Designing a minibinder against a bacterial CPCC domain protein

The binder covers a largely helical surface of its target, a bacterial cysteine-rich CPCC domain-containing protein, where exposed leucines and isoleucines lie among lysines. The binder has 83 residues and meets this surface with four strands and its second helix.

Target sequence: MEKSDKSEEDKLQCPCCDYFTLEKRGGYDICPICFWEDDGMDLNTIDNHSGPNHMTLREGRLNFIKLGACDLSMIKNVLNASERKNFRFEKRVS

Starting binder sequence: QSIEELAKELVEEYSGYPNLAAEIQKDGDGNIAALLFFEKDDKQISKIYQYVDGELVLVNEVEYDKENEMFKELLKEINELNQ

Predicted starting complex, target first:
Amino acid sequence: MEKSDKSEEDKLQCPCCDYFTLEKRGGYDICPICFWEDDGMDLNTIDNHSGPNHMTLREGRLNFIKLGACDLSMIKNVLNASERKNFRFEKRVS
Amino acid sequence: QSIEELAKELVEEYSGYPNLAAEIQKDGDGNIAALLFFEKDDKQISKIYQYVDGELVLVNEVEYDKENEMFKELLKEINELNQ
Repeated sequence: MEKSDKSEEDKLQCPCCDYFTLEKRGGYDICPICFWEDDGMDLNTIDNHSGPNHMTLREGRLNFIKLGACDLSMIKNVLNASERKNFRFEKRVS
Repeated sequence: QSIEELAKELVEEYSGYPNLAAEIQKDGDGNIAALLFFEKDDKQISKIYQYVDGELVLVNEVEYDKENEMFKELLKEINELNQ
């Protein structure tokens, strides 16, 4: 595969929903799928409080599987199931 | 109609499905949702309804195969709701 023009496909995995949506980690970008604001947390800090998201990552991950969003306030903002299929997904064991 | 009455009606509507449960969530900004969980065709389904002006509006639906690790977390919580 061509190496010079593929930066657009080098998305990083969102720590909340496990879809590959982020341009970089820890940059406070908002995942379009679950609306998690990426402050750099990952599974190794899953029980730490995330200031931007007002919850732990563990809570956000559970919210996503229950709601399709990291938080109740975001349920209208997130991509639907059809739109999620456009993103690579790899579930991670926590 | 209250969120509690509407959620009860949802549960009654889906009676007979395995792993049936409902949860009401409210935040500090006035958002209210009803979550309906049930199993159908070996998939765990969540229907997410927003409570707006005395009615429930379906805003999202999520399903998981039983092999999904996130499904195992959801099932644990659903079992707690059914206690």

All structures and binding effects described here are computed predictions, not laboratory measurements. Each design is made from the best so far, the incumbent, and its mutations carry forward only if it improves on that incumbent.

What is the predicted net effect of I48W on binding? A loss. Binder Ile48, on strand 3, rests against target Leu67 and Ile75. With tryptophan there is no reliable bound arrangement, which suggests the ring is too bulky for this spot.

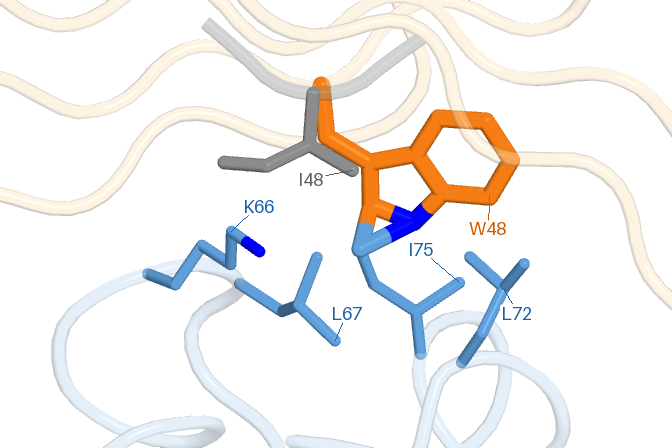
I48W, with the old side chain gray, the new one orange, and target Lys66, Leu67, Leu72 and Ile75 blue. Here and below, any dashes link polar atoms that lie close in one sampled model; some don't hold up in repeat predictions, and the text doesn't count them.

Would Q25S with F37E be expected to weaken the binder's hold on the target or strengthen it? Weaken it. Binder Gln25 on strand 1 only grazes the target, while Phe37 on strand 2 lies against target Lys66. The mutant cannot be placed with confidence. Losing the aromatic cover over that lysine may matter, but neither mutation is tested alone.

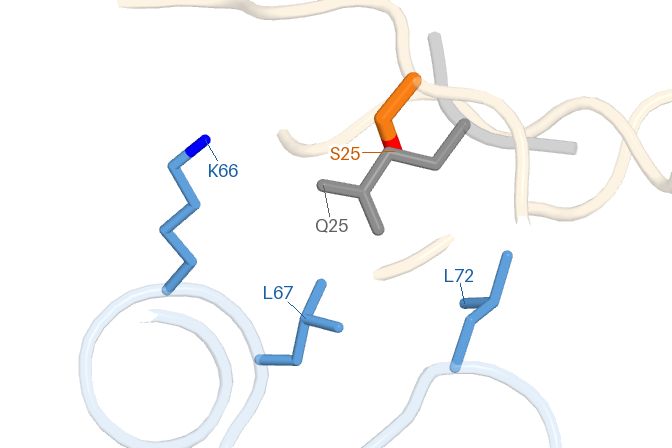
Q25S beside target Lys66, Leu67 and Leu72.

A quick check on L35Y: predicted gain, loss or wash? Loss. Binder Leu35, on strand 2, nestles against target Lys66 and Leu67. Tyrosine leaves the docking uncertain, perhaps because a large, rigid ring fits poorly there.

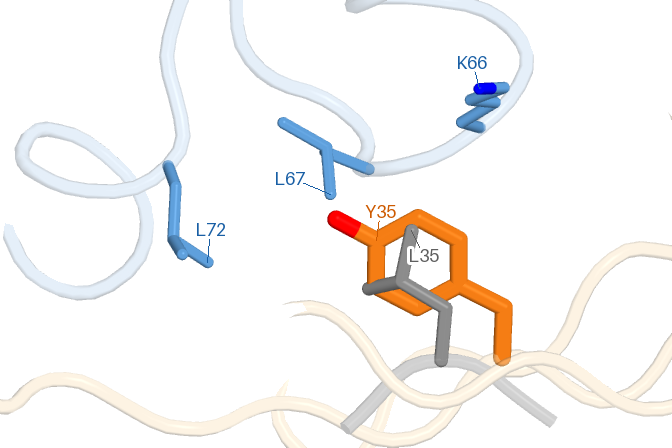
L35Y beside target Lys66, Leu67 and Leu72.

Does I48V improve predicted binding? No, it is about the same, and Ile48 stays. The shorter valine keeps target Leu67 but releases Ile75. In possible compensation, binder Gln50 reaches that isoleucine and binder Asn60 hydrogen-bonds to the backbone of target Leu67.

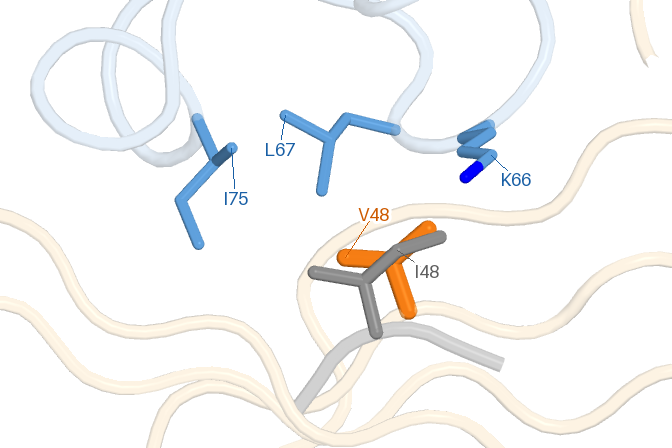
I48V beside target Lys66, Leu67 and Ile75.

What is the net effect of I32E with Y64E? A predicted gain, making this the incumbent. Binder position 32, on strand 2, gives up a faint touch on target Leu72. On strand 4, Tyr64 loses its packing and backbone hydrogen bond with target Ile65, and the glutamate only brushes target Ile65 and Lys91. Elsewhere, binder Asn60 engages target Leu67 and Ile75 as other contacts lapse. These exchanges do not clearly explain the gain.

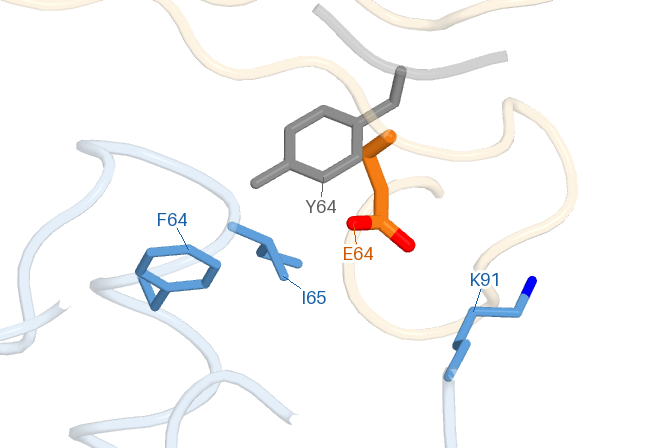
Y64E beside target Phe64, Ile65 and Lys91.

Would Q25I with I48L leave the design worse or better at binding, as modelled? Far worse. In the incumbent, binder Gln25 skims the surface and Ile48 sits on target Leu67, whereas the mutant has no dependable placement. Leucine's different branching may suit position 48 badly, though Q25I could also be responsible.

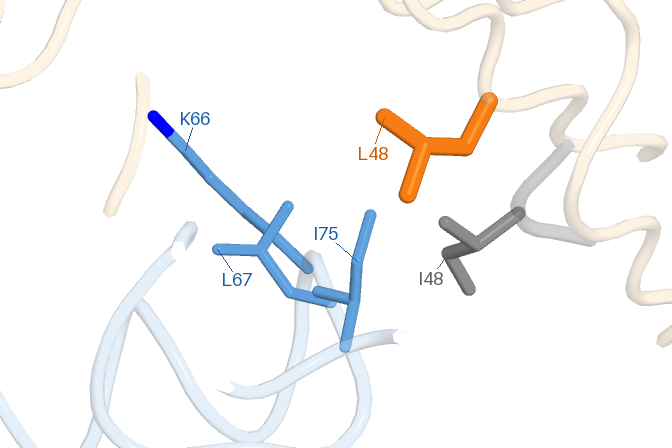
I48L beside target Lys66, Leu67 and Ile75.

E64Y with N68E: gain, loss or wash? A large predicted gain, and both carry forward. The restored binder Tyr64 presses on target Ile65 and Lys91, which glutamate hardly reached. Binder Glu68, in a loop, also meets that lysine more fully than asparagine did, and binder Glu77 forms a salt bridge with target Lys66. Aromatic packing and charge attraction may both contribute.

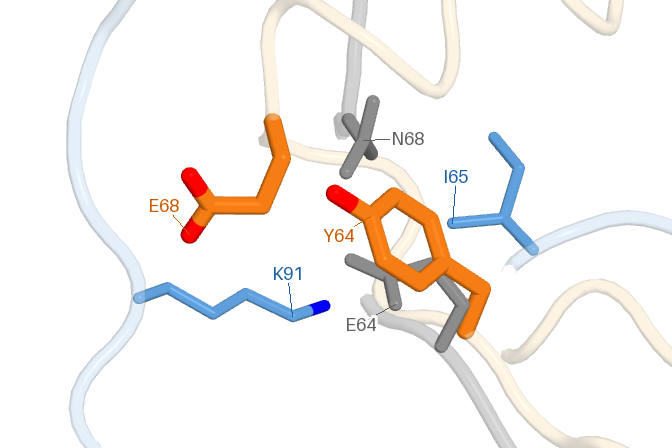
E64Y and N68E beside target Ile65 and Lys91.

Is V62W predicted to make a better binder? No, a worse one. Binder Val62, on strand 4, touches the target lightly, while tryptophan spreads across target Phe64, Leu67, Gly68, Asn80 and Arg84. The binder shifts, losing contacts with target Leu72 and Ser73 and a hydrogen bond to the target Ile65 backbone. The ring seems to win its contacts at the expense of others.

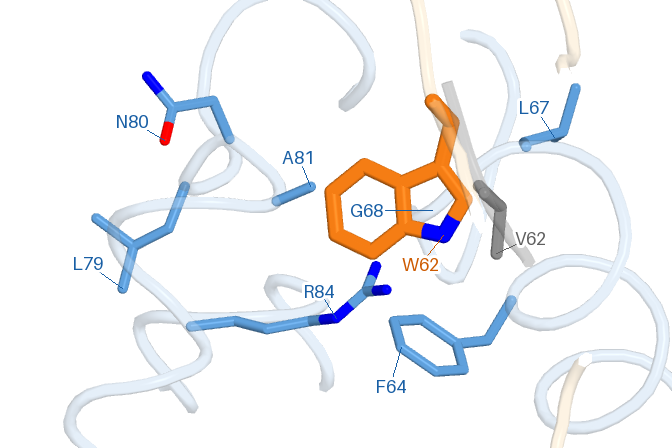
V62W amid target Phe64, Leu67, Gly68, Asn80 and Arg84.

What does Q50I do to predicted binding overall? It brings a loss. On strand 3, both side chains merely graze target Ile75 and Lys76, so the added hydrophobicity apparently buys little. Binder Asp27 and Ser46 lose contacts while Tyr64 and the second helix gain some, leaving the cause unclear.

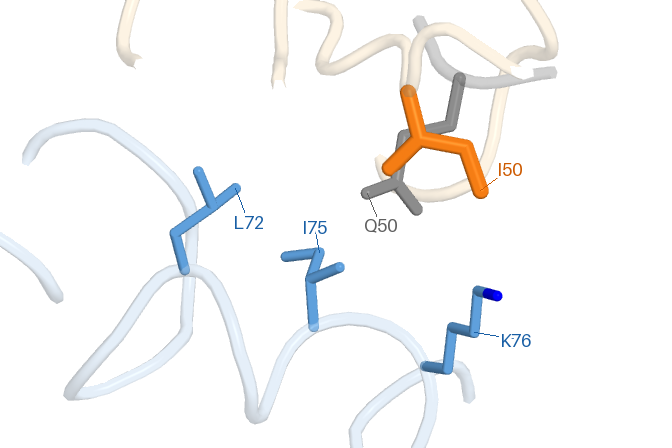
Q50I beside target Leu72, Ile75 and Lys76.

Would Y64W with E69Y be expected to help or hurt binding? Neither, so the incumbent stays. The binder moves, and its ring at position 64 trades target Ile65 and Lys91 for Phe64 and Gly68. In the binder's loop, Glu69 only brushes target Ser94, and tyrosine finds no lasting partner. The new packing may roughly offset what is lost.

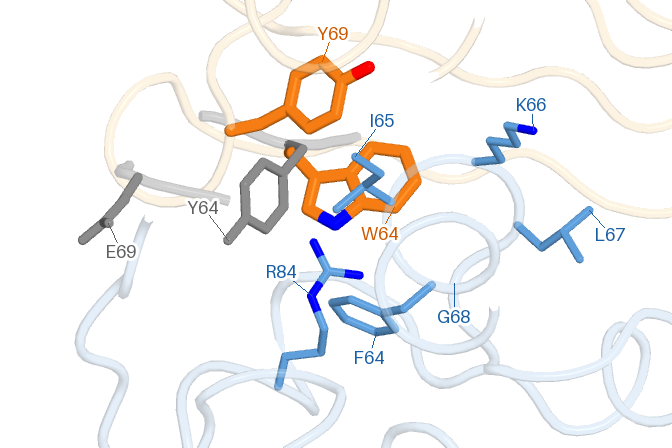
Y64W and E69Y near target Phe64, Ile65 and Gly68, with the old binder overlaid on the new pose.

A quick check on D27L with E61D: predicted gain, loss or wash? Loss. Binder Asp27, on strand 1, meets target Leu72 and Ser73, and leucine keeps only the former. On strand 4, binder Glu61 makes a backbone hydrogen bond to target Arg84 that aspartate lacks. The binder also shifts, and either mutation could be the cause.

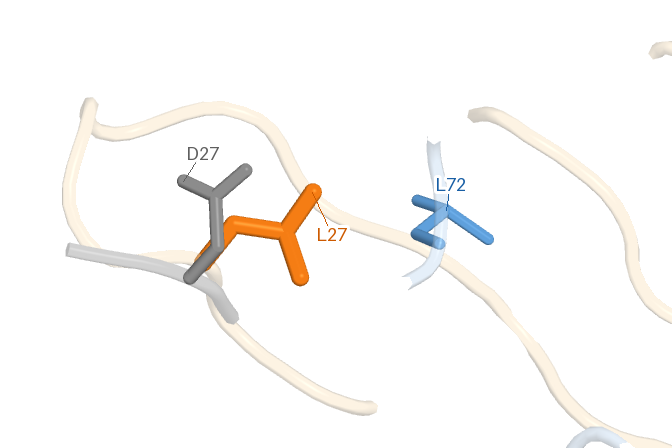
D27L beside target Leu72, with the old binder overlaid on the new pose.

Does A33E with E68L make a better binder? No, a far worse one is predicted, with no trustworthy docking. In the incumbent, binder Ala33 on strand 2 lies against target Leu72, and binder Glu68 against target Lys91. The pair puts a charge beside a hydrophobic residue and removes an acid beside a lysine, both plausible penalties.

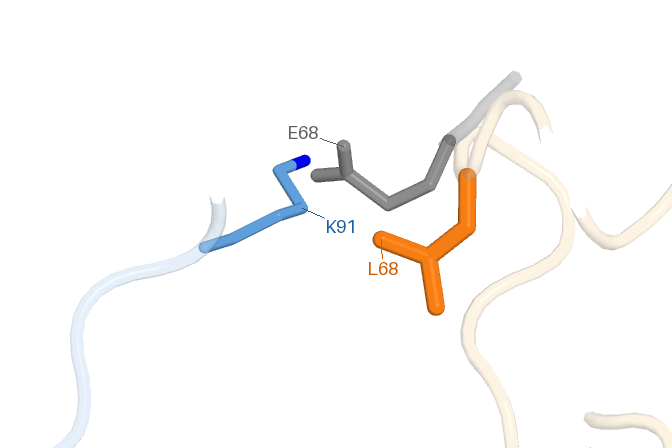
E68L beside target Lys91.

What is the net effect of I48V on the present incumbent? A large predicted gain, and valine is kept. Both side chains contact target Leu67, but now binder Asn31 settles on target Leu72 and Ser73, replacing contacts from binder Ala33 and Asp27, and binder Gln50 reaches target Ile75. One less methyl group may let the sheet seat better. The same mutation was neutral earlier, so its value appears to depend on the surrounding sequence.

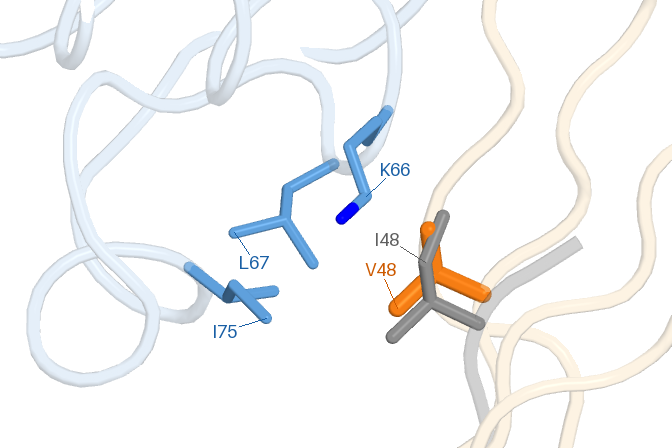
I48V beside target Lys66, Leu67 and Ile75.

Would E32Y with V48W be predicted to give a worse binder or a better one? A far worse one. Binder position 32 loses its slight touch on target Leu72, while Trp48 extends beyond target Leu67 to Leu72 and Ile75. The binder is displaced, and its Asn31 and Ser46 lose their packing. Bulk at 48 is the likelier culprit, since tryptophan also hurts alone.

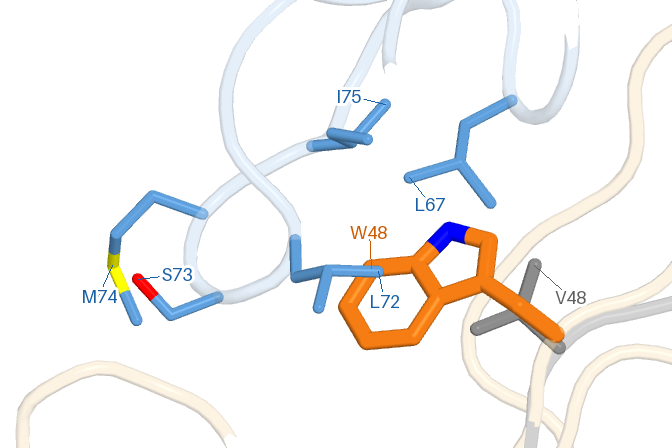
V48W beside target Leu67, Leu72 and Ile75, with the old binder overlaid on the new pose.

D27Q: gain, loss or wash? A predicted loss. Glutamine keeps the aspartate's contact with target Leu72 and adds a hydrogen bond to target Asp71. However, the binder shifts and its Asn31 and Ser46 again lose packing, which probably outweighs the new bond.

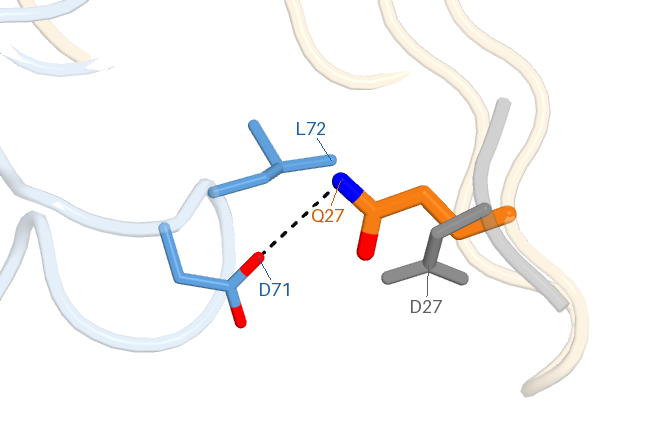
D27Q beside target Asp71 and Leu72, with the old binder overlaid on the new pose.

Does L35W with V48I improve predicted binding? No, it is far worse. Binder Trp35 hydrogen-bonds to the backbone of target Lys66 but gives up leucine's contact with target Leu67, and binder Phe37 comes off the lysine. Binder Ile48 still meets target Leu67, yet it undoes a favorable mutation, so the tryptophan cannot take all the blame.

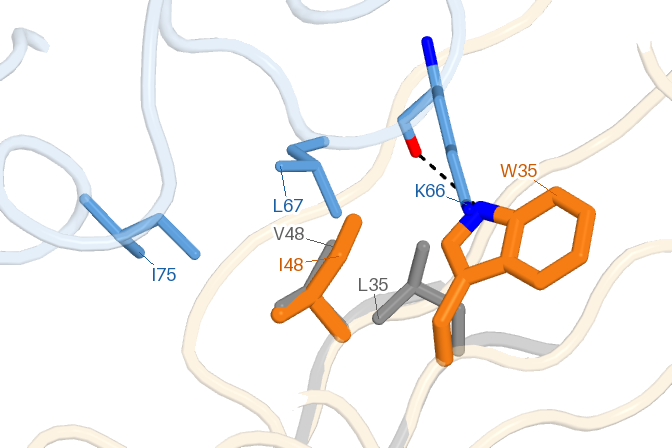
L35W and V48I beside target Lys66, Leu67 and Ile75.

What is the predicted net effect of E69D? A gain, giving a new incumbent. Binder Glu69 simply leans on target Ser94. Aspartate instead forms a salt bridge with target Arg61 and lies against target Arg92, their backbones joined by a hydrogen bond. Binder Glu67 likewise pairs backbones with target Ser94. The shorter acid seems to let the loop run alongside the target's tail.

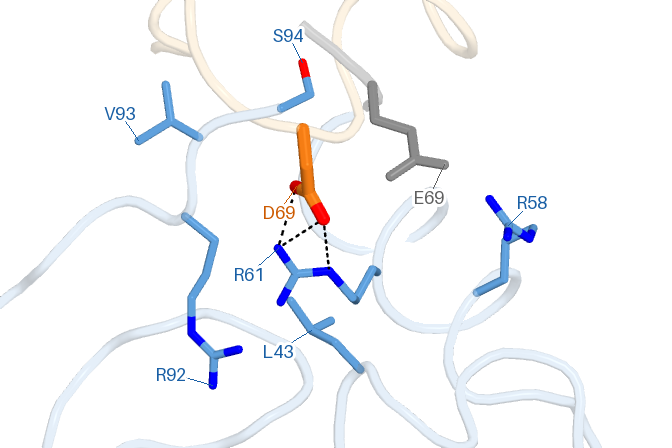
E69D near target Arg58, Arg61, Arg92 and Ser94.

Would Q25K with D69E be expected to hurt or help binding? Hurt it, by a wide margin. Binder Lys25 keeps glutamine's contact with target Leu72 but brings a positive charge near target Lys66. Binder Glu69 loses the aspartate's bonds and only skims target Lys91 and Val93, while binder Glu67 loses its salt bridge and backbone pairing. Repulsion may add to the cost of loosening the loop.

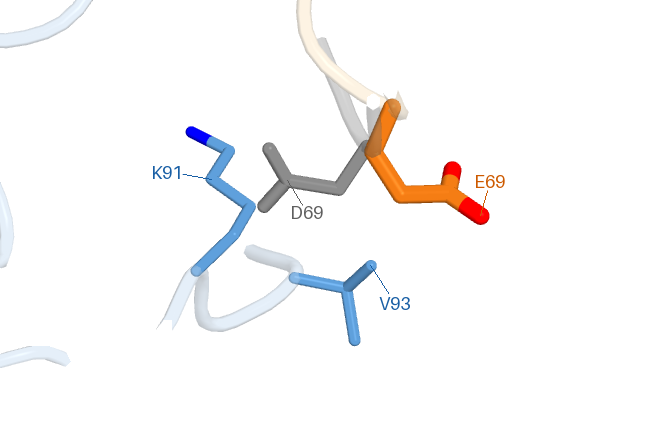
D69E beside target Lys91 and Val93, with the old binder overlaid on the new pose.

The best design overall carries I32E, I48V, N68E and E69D. It is predicted to bind far better than the start, with a confidently modelled interface.

Final binder sequence: QSIEELAKELVEEYSGYPNLAAEIQKDGDGNEAALLFFEKDDKQISKVYQYVDGELVLVNEVEYDKEEDMFKELLKEINELNQ

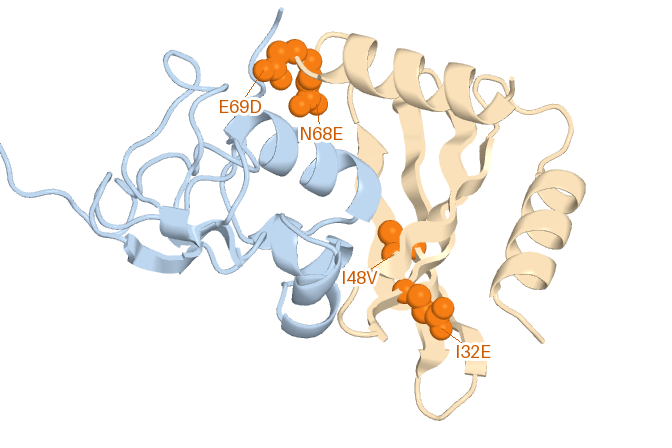
The final complex, with the target pale blue, the binder pale orange and side chains that differ from the start as orange spheres.

What does this target want from a binder? The predictions favor modest hydrophobic side chains over target Leu67, namely leucine at binder position 35 and valine at 48. Around them, binder Phe37 and Leu74 cover target Lys66 while binder Glu23 and Glu77 pair with its charge, and binder Val62 and Tyr64 cover target Ile65. Small polar residues, binder Asp27 and Asn31, suit the edge at target Leu72. An acidic binder loop, with Asp65, Glu67, Glu68 and the short Asp69, complements target Arg61, Lys91 and Arg92.

The predictions disfavor large rings at binder positions 35, 48 and 62, glutamine at 27 and isoleucine at 50. Paired mutations also caution, less firmly, against lysine at 25 and glutamate at 33 or 37. Extra contacts at one position tend not to pay when they push the rest of the sheet out of place.